# Reading the interface between a minibinder and a DUF4397 protein

The target is a DUF4397 domain-containing protein from Peptostreptococcaceae, possibly just one domain of it.

Target sequence: MRKFDNKYSLVRFLHAVPGIMPVDIYLNGSLLFNRVFFTQFSPYIYIPEGAYELTVFYTRTKENPILRQTIRIRNGELATLSMTGNYYDIKALIIPEDKNGISGDNSKMRVVHLSPNLPELNILSYDLTLFSNVRFREVTDYIELPSNFYKINIELSQNNRLLRSNRIAINPSQIYTLYIIGNFPSFQIFQSMDGVSFLTPVIRQN

Starting binder, 69 residues: DEIEEEIEEMREQYGISERFLMNMFREKIKRGEYDEEEAKELLKAWDDFFDRYLDNYIYYRYYMRRYRR

Predicted starting complex, target first:
């Protein structure tokens, strides 16, 4: 527990680029993640702090990387590293995560807008606006909410047109991120637990 | 089932990440930035952490499976 909090960063990868093949991810020429499919999350792994050259290749090809970008991993960071955009404008986004957890029964949730062909979005549950004017590649702040089942609606901010609805379950004392991934009209909402949820001892969650 | 596939993927990724760390420590040791024995201790600590992380993930996934249905 102390080692995670103080010494090394934990990072997972998210492939959020619609319409392209699976990828391999390298840092400074060393393989970090293998065969990551569109919409797939990798497991969390330790990465020492530092600046790295991120290079991404299609798994079947070993020619020209489809992404080359310098990234910085901060000491003790918990994060999702996401490949984002369309094939002609791919960019890696570091999405920091809350690593402190929750003391209590309520949960936290946020949204990350990774749908490249959608403008600003509102995210609602029934009549309640949870997040508004969320831009492409924007990571919202967390909100606190009780455990429950929620109906999540995604609307265009400009005219309140409903684009998609999903039911999600929010369990007690957990931290979630909703990732909006894919090109309209086929984009989807992916609910994922943040990494701190996997680091919490099981007996504490009961 | 789905959870077993996730576990196997985590174990496979652990092997890749261990190799990544070993390569990084090798380079740092060559530059005099790490002692070889210190690097061995850190790799062991990562191995121990991964065992706990996997156990927590398995328990949480089966716990969530019960309450999602």
């Amino acid at each position: 527990m102390r080692k995670f909090d103080n010494k090394y960063s934990l990072v997972r990868f998210l492939h959020a680029v619609p319409g392209i093949m699976p990828v391999d991810i390298y840092l400074n020429g060393s393989l970090l993640f293998n065969r990551v499919f569109f919409t797939q999350f990798s497991p969390y792994i330790y990465i020492p702090e530092g600046a790295y050259e991120l290079t991404v290749f299609y798994t079947r090809t070993k020619e020209n990387p489809i992404l080359r970008q310098t990234i910085r991993i901060r000491n003790g960071e918990l994060a999702t590293l996401s490949m984002t955009g369309n094939y002609y404008d791919i960019k890696a986004l570091i999405i920091p995560e809350d690593k402190n957890g929750i003391s209590g029964d309520n949960s936290k949730m946020r949204v990350v807008h990774l749908s490249p062909n959608l403008p600003e979005l509102n995210i609602l549950s029934y009549d309640l606006t949870l997040f508004s004017n969320v831009r492409f590649r924007e990571v919202t702040d967390y909100i606190e909410l009780p455990s429950n089942f929620y109906k999540i609606n995604i609307e265009l901010s400009q005219n309140n047109r409903l684009l998609r609805s999903n039911r999600i379950a929010i369990n007690p004392s957990q931290i979630y991120t909703l990732y909006i991934i894919g090109n309209f009209p086929s984009f989807q909402i992916f609910q994922s637990m943040d990494g701190v949820s996997f680091l919490t001892p099981v007996i504490r969650q009961n | 089932d789905e959870i077993e596939e996730e576990i196997e993927e985590m174990r496979e990724q652990y092997g890749i990440s261990e190799r990544f760390l070993m390569n990084m420590f090798r380079e740092k040791i060559k530059r005099g930035e790490y002692d070889e024995e210190e690097a061995k201790e850190l790799l062991k600590a990562w191995d121990d952490f991964f065992d706990r992380y996997l156990d927590n993930y398995i328990y949480y996934r089966y716990y969530m499976r019960r309450y999602r249905r």

The site consists largely of strands and neighbouring loops. The binder's first helix lies against target L27, L31, L32, P43 and I45, while its second runs past target Y8, L10, Y44, Y46, M193 and F198.

Every structure and binding effect described here is computed, not measured. Each trial mutates the parent sequence, meaning the best binder so far, and is compared with it.

## 1. I16A and F49I

Suppose I16A and F49I are present. Does the binder become a poorer partner for the target?

Prediction: Yes, a much poorer one. In the parent sequence, I16 on the first helix touches target L31 and L32, and F49 on the second meets target L10 and L199. Both mutations shrink a hydrophobic side chain, which may weaken both helices' hold. The variant cannot be placed reliably, however, so its contacts are unknown. The parent sequence stays.

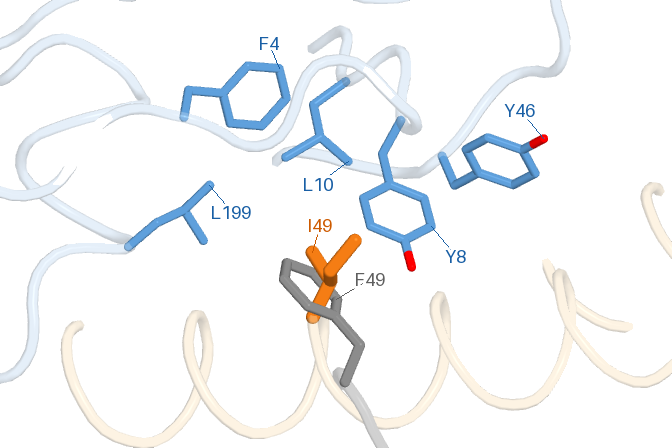
F49I near target Y8, L10, Y46 and L199, with the old side chain gray, the new one orange and target residues blue. In every panel, a dashed line is a polar contact in that particular model; the text follows the consensus of the predictions, so the two can differ.

## 2. S17T, F20L and E41M

Is a variant with S17T, F20L and E41M expected to keep, gain or lose binding?

Prediction: It is likely to lose a great deal. Binder S17 originally sits against target I45, F20 spans target L27, S30 and L32, and E41, on the second helix, only grazes target K3. Threonine adds a branch and leucine gives up a broad ring, either of which could spoil the fit. With no trustworthy model of the complex, this remains a guess. None of the mutations is kept.

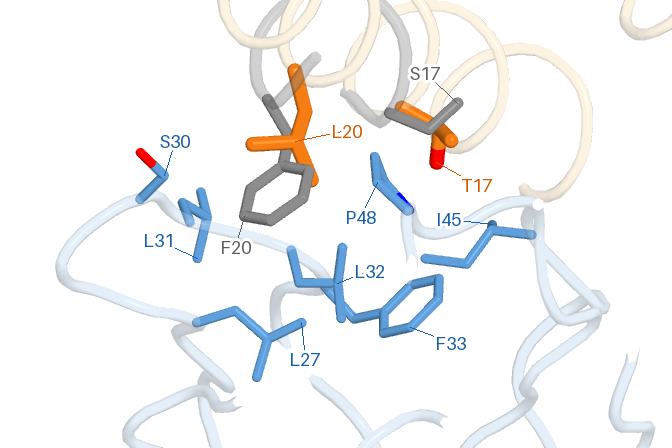
F20L and S17T near target L27, L32, F33 and I45.

## 3. N56M and Y57F

Would N56M and Y57F make the binder hold the target any differently?

Prediction: Yes, more weakly. Both second-helix residues start against target F198. M56 keeps that contact and reaches target M193, but F57 has no lasting partner. The binder shifts, and its Y60 loses a hydrogen bond to target Q174. The extra hydrophobic contact apparently does not make up for the rearrangement, and the parent sequence stands.

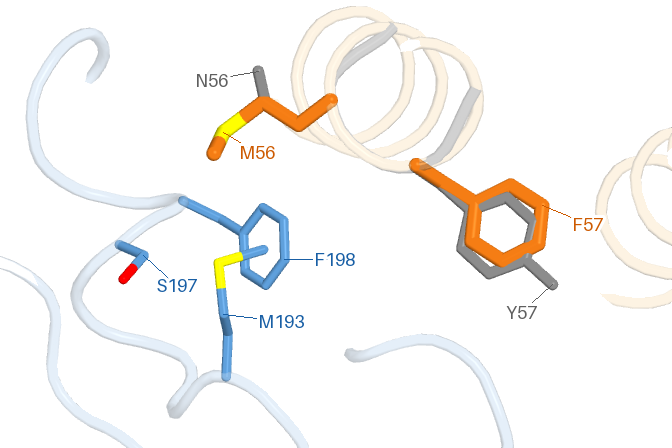
N56M and Y57F near target M193, S197 and F198, with the old binder overlaid on the new pose.

## 4. Y53T and Y59N

If the binder carries Y53T and Y59N, does it bind less well?

Prediction: Yes, less well. Binder Y53 lies against target Y44 and F198 and hydrogen-bonds to the Y44 backbone, whereas the shorter threonine just brushes F198. Further along the second helix, N59 gives up the contact Y59 makes with target V202. The binder moves, and its Y57 and Y60 lose contacts too. Small polar residues probably lack the reach of these tyrosines. Both mutations are dropped.

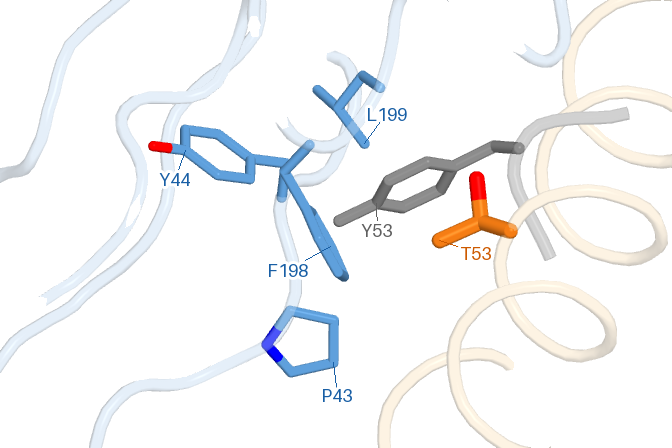
Y53T beside target P43, Y44, F198 and L199.

## 5. F49M and Y60W

Should we expect F49M with Y60W to preserve, strengthen or weaken binding?

Prediction: Binding is likely to weaken. Binder M49 still touches target L10 but no longer L199, suggesting that a flexible chain fills this space less well than a ring. W60 retains target M193, but lacks tyrosine's hydroxyl and loses both the hydrogen bond and the packing with target Q174. Either mutation could be responsible, and neither is kept.

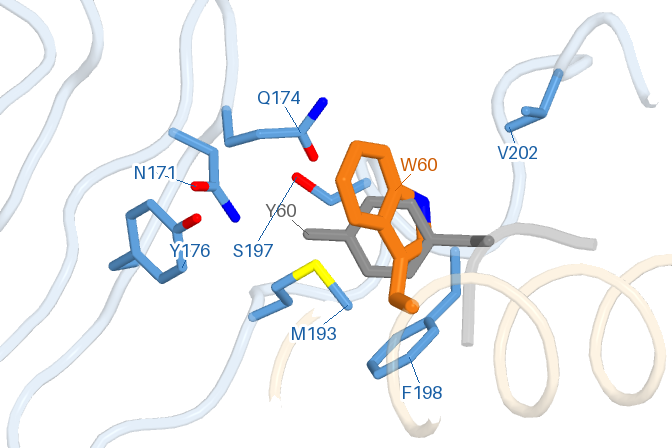
Y60W among target Q174, Y176, M193 and F198.

## 6. M10G and Y57F

Do M10G and Y57F change how strongly the binder holds the target?

Prediction: Yes, it holds more weakly. Glycine removes the side chain that binder M10 rests on target P43, and tends to loosen a helix. F57 again lets go of target F198, the binder shifts, and its Y60 parts from target Q174. The resemblance to trial 3 casts suspicion on Y57F, though it is not tested alone. The parent sequence remains.

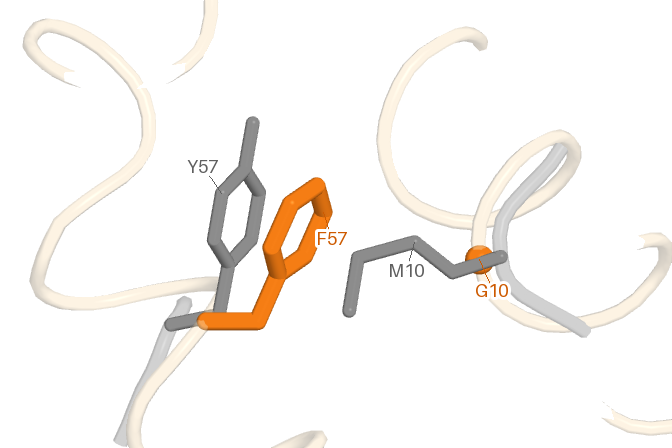
Y57F and M10G with the old binder overlaid on the new pose, and no target residue close enough to be drawn.

## 7. F20Y, L42A and Y60R

Suppose we introduce F20Y, L42A and Y60R. Is the result a poorer binder?

Prediction: Yes, a far poorer one. Binder Y20 keeps target S30 and L32 but loses L27, perhaps because a hydroxyl is unwelcome among leucines. R60 trades a ring for a charged chain that leaves target Q174 and scarcely reaches M193. A42, on the second helix, retains leucine's contact with target Y8 and adds Y46, so the contacts point more toward the other two mutations. All three are discarded.

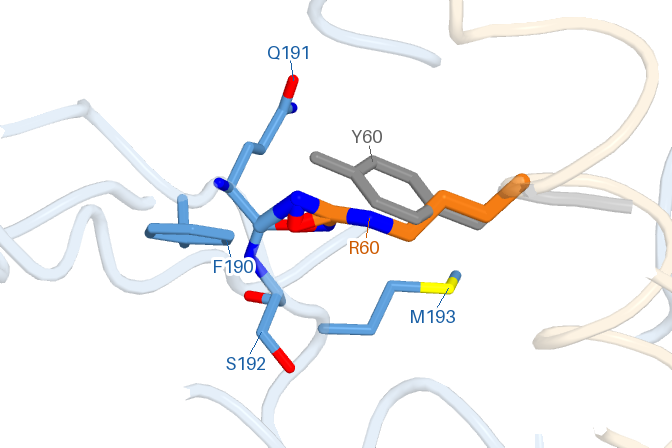
Y60R near target F190, Q191, S192 and M193, with the old binder overlaid on the new pose.

## 8. F20D and L21I

Is the variant with F20D and L21I likely to keep, gain or lose binding?

Prediction: It is likely to lose much of it. Binder D20 only skims target L32 and N34, abandoning most of the patch that phenylalanine covers. A short, charged side chain is presumably a poor match for those leucines. Next door, I21 touches target I45 in place of Y46 and P48, and the whole binder shifts. The parent sequence is unchanged.

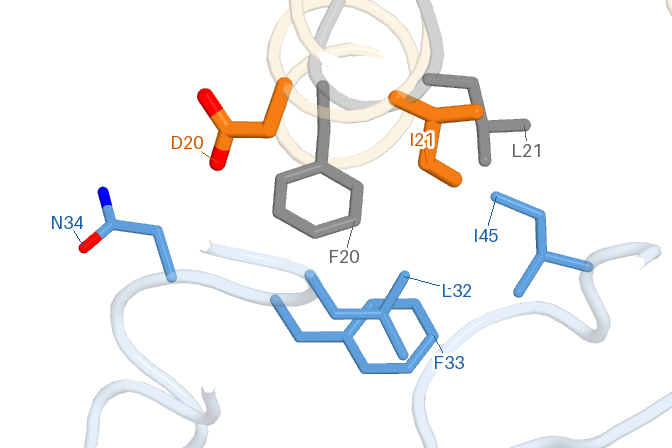
F20D and L21I near target L32, F33, N34 and I45, with the old binder overlaid on the new pose.

## 9. L21Y, Y59F and Y60L

Would L21Y, Y59F and Y60L leave binding any different from that of the parent sequence?

Prediction: No, essentially no different. Binder Y21 exchanges packing on target Y46 and P48 for a hydrogen bond to the Y46 backbone. F59 moves from target V202 to R204, and L60 leaves target Q174 but touches M193 and F198. Gains and losses may cancel, and the Q174 hydrogen bond seems dispensable in this setting. With no clear advantage, the mutations are not carried forward.

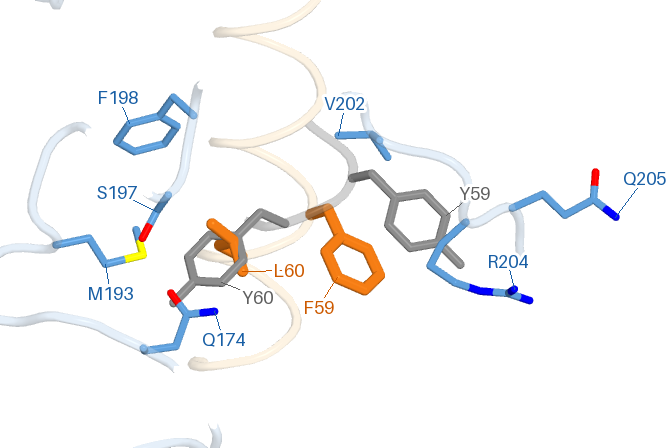
Y60L and Y59F near target Q174, M193, F198, V202 and R204.

## 10. S17L and F20V

With S17L and F20V in place, does the binder become a weaker one?

Prediction: Yes, much weaker. No dependable bound position emerges, so we can reason only from the old contacts. Leucine may crowd the space binder S17 occupies beside target I45, while valine is probably too short to cover target L27, S30 and L32 as F20 does. As in trial 2, the two effects cannot be separated. The parent sequence stays.

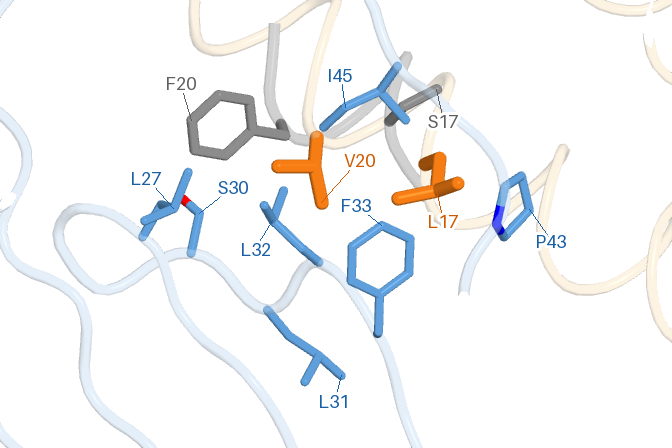
F20V and S17L near target L27, L32, F33 and I45.

## 11. W46N and M64Q

What do we expect of W46N with M64Q: binding kept, gained or lost?

Prediction: Binding is likely to be gained. Binder N46, on the second helix, keeps tryptophan's contacts with target I45 and Y46 and adds a hydrogen bond to the Y46 backbone. A small amide is well suited to pairing with an exposed strand backbone. Q64 loses methionine's contact with target N171.

The binder also shifts: its S17 hydrogen-bonds to the target L32 backbone and its F20 reaches target L31, while its M10, I16 and Y57 each lose contact with a target residue. N46 is the more plausible contributor, but is not isolated. This variant becomes the parent sequence.

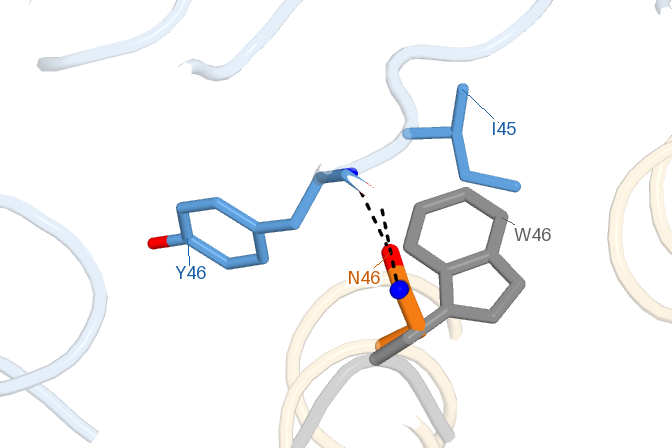
W46N beside target I45 and Y46, with the old binder overlaid on the new pose.

## 12. M10W and F50L

Would M10W and F50L alter the binder's grip on the target?

Prediction: Yes, they weaken it. Binder M10 now only grazes target P43, and W10 settles against both S42 and P43. On the second helix, however, L50 loses the contact F50 makes with P43. Aromatic rings pack well against proline, and the new ring may not compensate for the one removed. Neither mutation is kept.

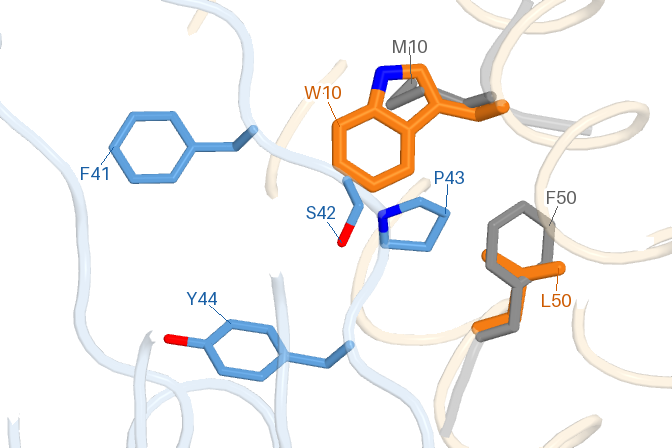
M10W and F50L around target F41, S42, P43 and Y44.

## 13. N46W and N56R

Suppose N46W restores the tryptophan and N56R accompanies it. Is this a poorer binder?

Prediction: Yes, a far poorer one. Binder W46 adds contacts with target L10 and Y44 but forfeits the hydrogen bond to the Y46 backbone. R56 keeps target F198, reaches V202 and hydrogen-bonds to the backbones of S197 and T200. Elsewhere, binder Y34 and E38 lose hydrogen bonds to target Y8, and E38 its salt bridge to target K7.

The result fits a preference for asparagine at binder position 46, but with so much gained locally, the contacts do not explain its size. The parent sequence stands.

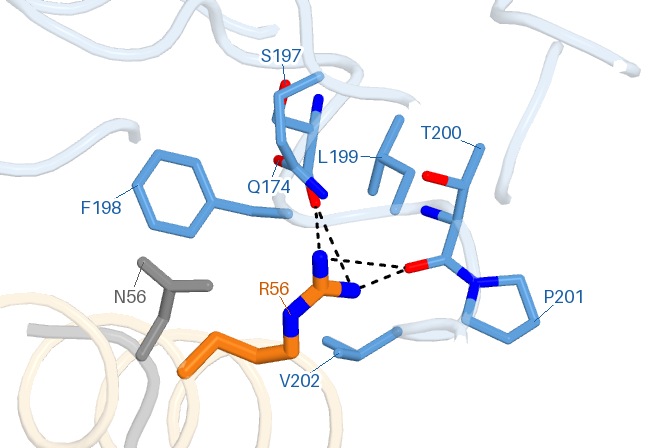
N56R near target S197, F198, T200 and V202.

## 14. E38G and L42I

Is the binder with E38G and L42I expected to keep, gain or lose binding?

Prediction: It is likely to gain. On the second helix, G38 surrenders glutamate's salt bridge to target K7 and hydrogen bond to Y8, but its backbone hydrogen-bonds to target N6, as binder E41 now also does. I42 keeps target Y8 and Y46 and exchanges F4 for N6. Glycine may allow a closer approach, although the contacts give no clear reason why the trade pays. Both mutations enter the parent sequence.

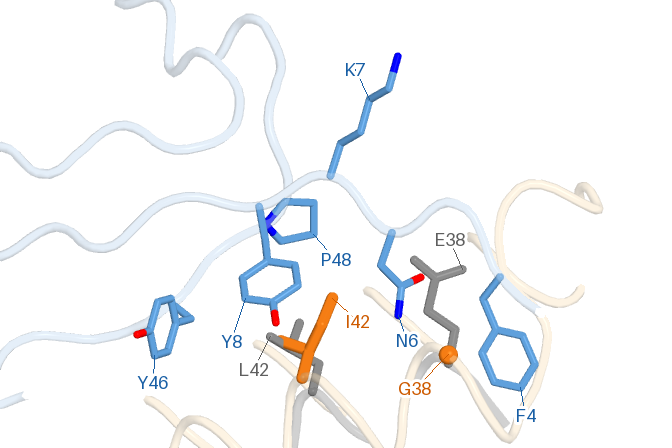
L42I and E38G near target N6, K7, Y8 and Y46.

## 15. Q13N, S17A and Y60F

Would Q13N, S17A and Y60F leave the binder holding the target any differently?

Prediction: Yes, more strongly. On the first helix, N13 preserves glutamine's contact with target P43 and hydrogen bond to the N34 backbone, and adds F33. A17 gives up serine's hydrogen bond to the target L32 backbone but nestles against F33 and I45. Binder Y60 has no stable partner in this parent sequence, whereas F60 lies against target Y176, Q191 and M193.

Binder E9 also gains a hydrogen bond to target Q40. Snugger hydrophobic packing on both helices may explain the improvement, though no single mutation can claim it. All three are kept.

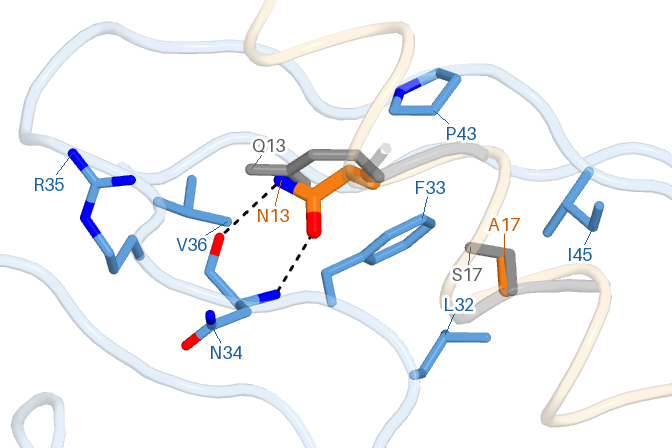
Q13N and S17A near target L32, F33, N34, P43 and I45.

## What this target wants

The best design comes from trial 15 and carries Q13N, S17A, E38G, L42I, W46N, Y60F and M64Q. It is predicted to bind far better than the starting binder, with a confidently modelled interface.

Final sequence: DEIEEEIEEMRENYGIAERFLMNMFREKIKRGEYDEEGAKEILKANDDFFDRYLDNYIYFRYYQRRYRR

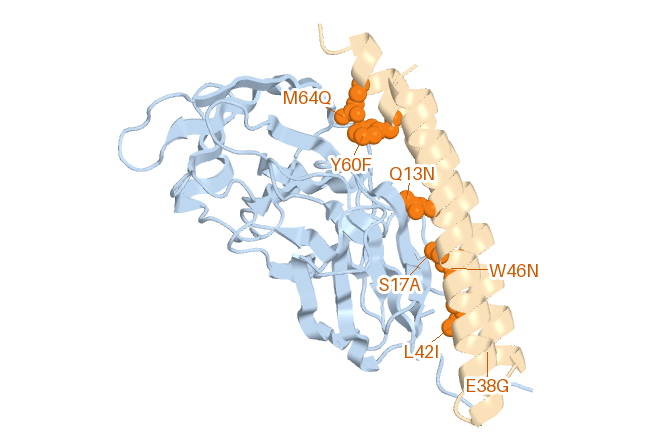
The final complex, with the target pale blue, the binder pale orange and side chains that differ from the start as orange spheres.

Because mutations always come in groups, these preferences are inferences. On the binder's first helix, the predictions favor phenylalanine at 20 over target L27 and L32, a small residue at 17 beside target F33 and I45, and an amide at 13 to meet the target N34 backbone. Hydrophobic I16 and L21 support this patch.

On the second helix, they favor asparagine at 46 for the target Y46 backbone, with G38 and I42 toward the target's N-terminal end. Aromatic rings carry much of the rest: binder F49 against target L10 and L199, F50 against P43, Y53 against Y44 and F198, and F60 against Y176 and M193.

The predictions discourage replacing binder F20, since every variant that does so fares far worse. They also count against enlarging position 17, removing the rings at 49, 50 or 53, making Y57F, or placing arginine at 56 or 60. Above all, they appear to favor a close fit and well-placed backbone hydrogen bonds over added bulk.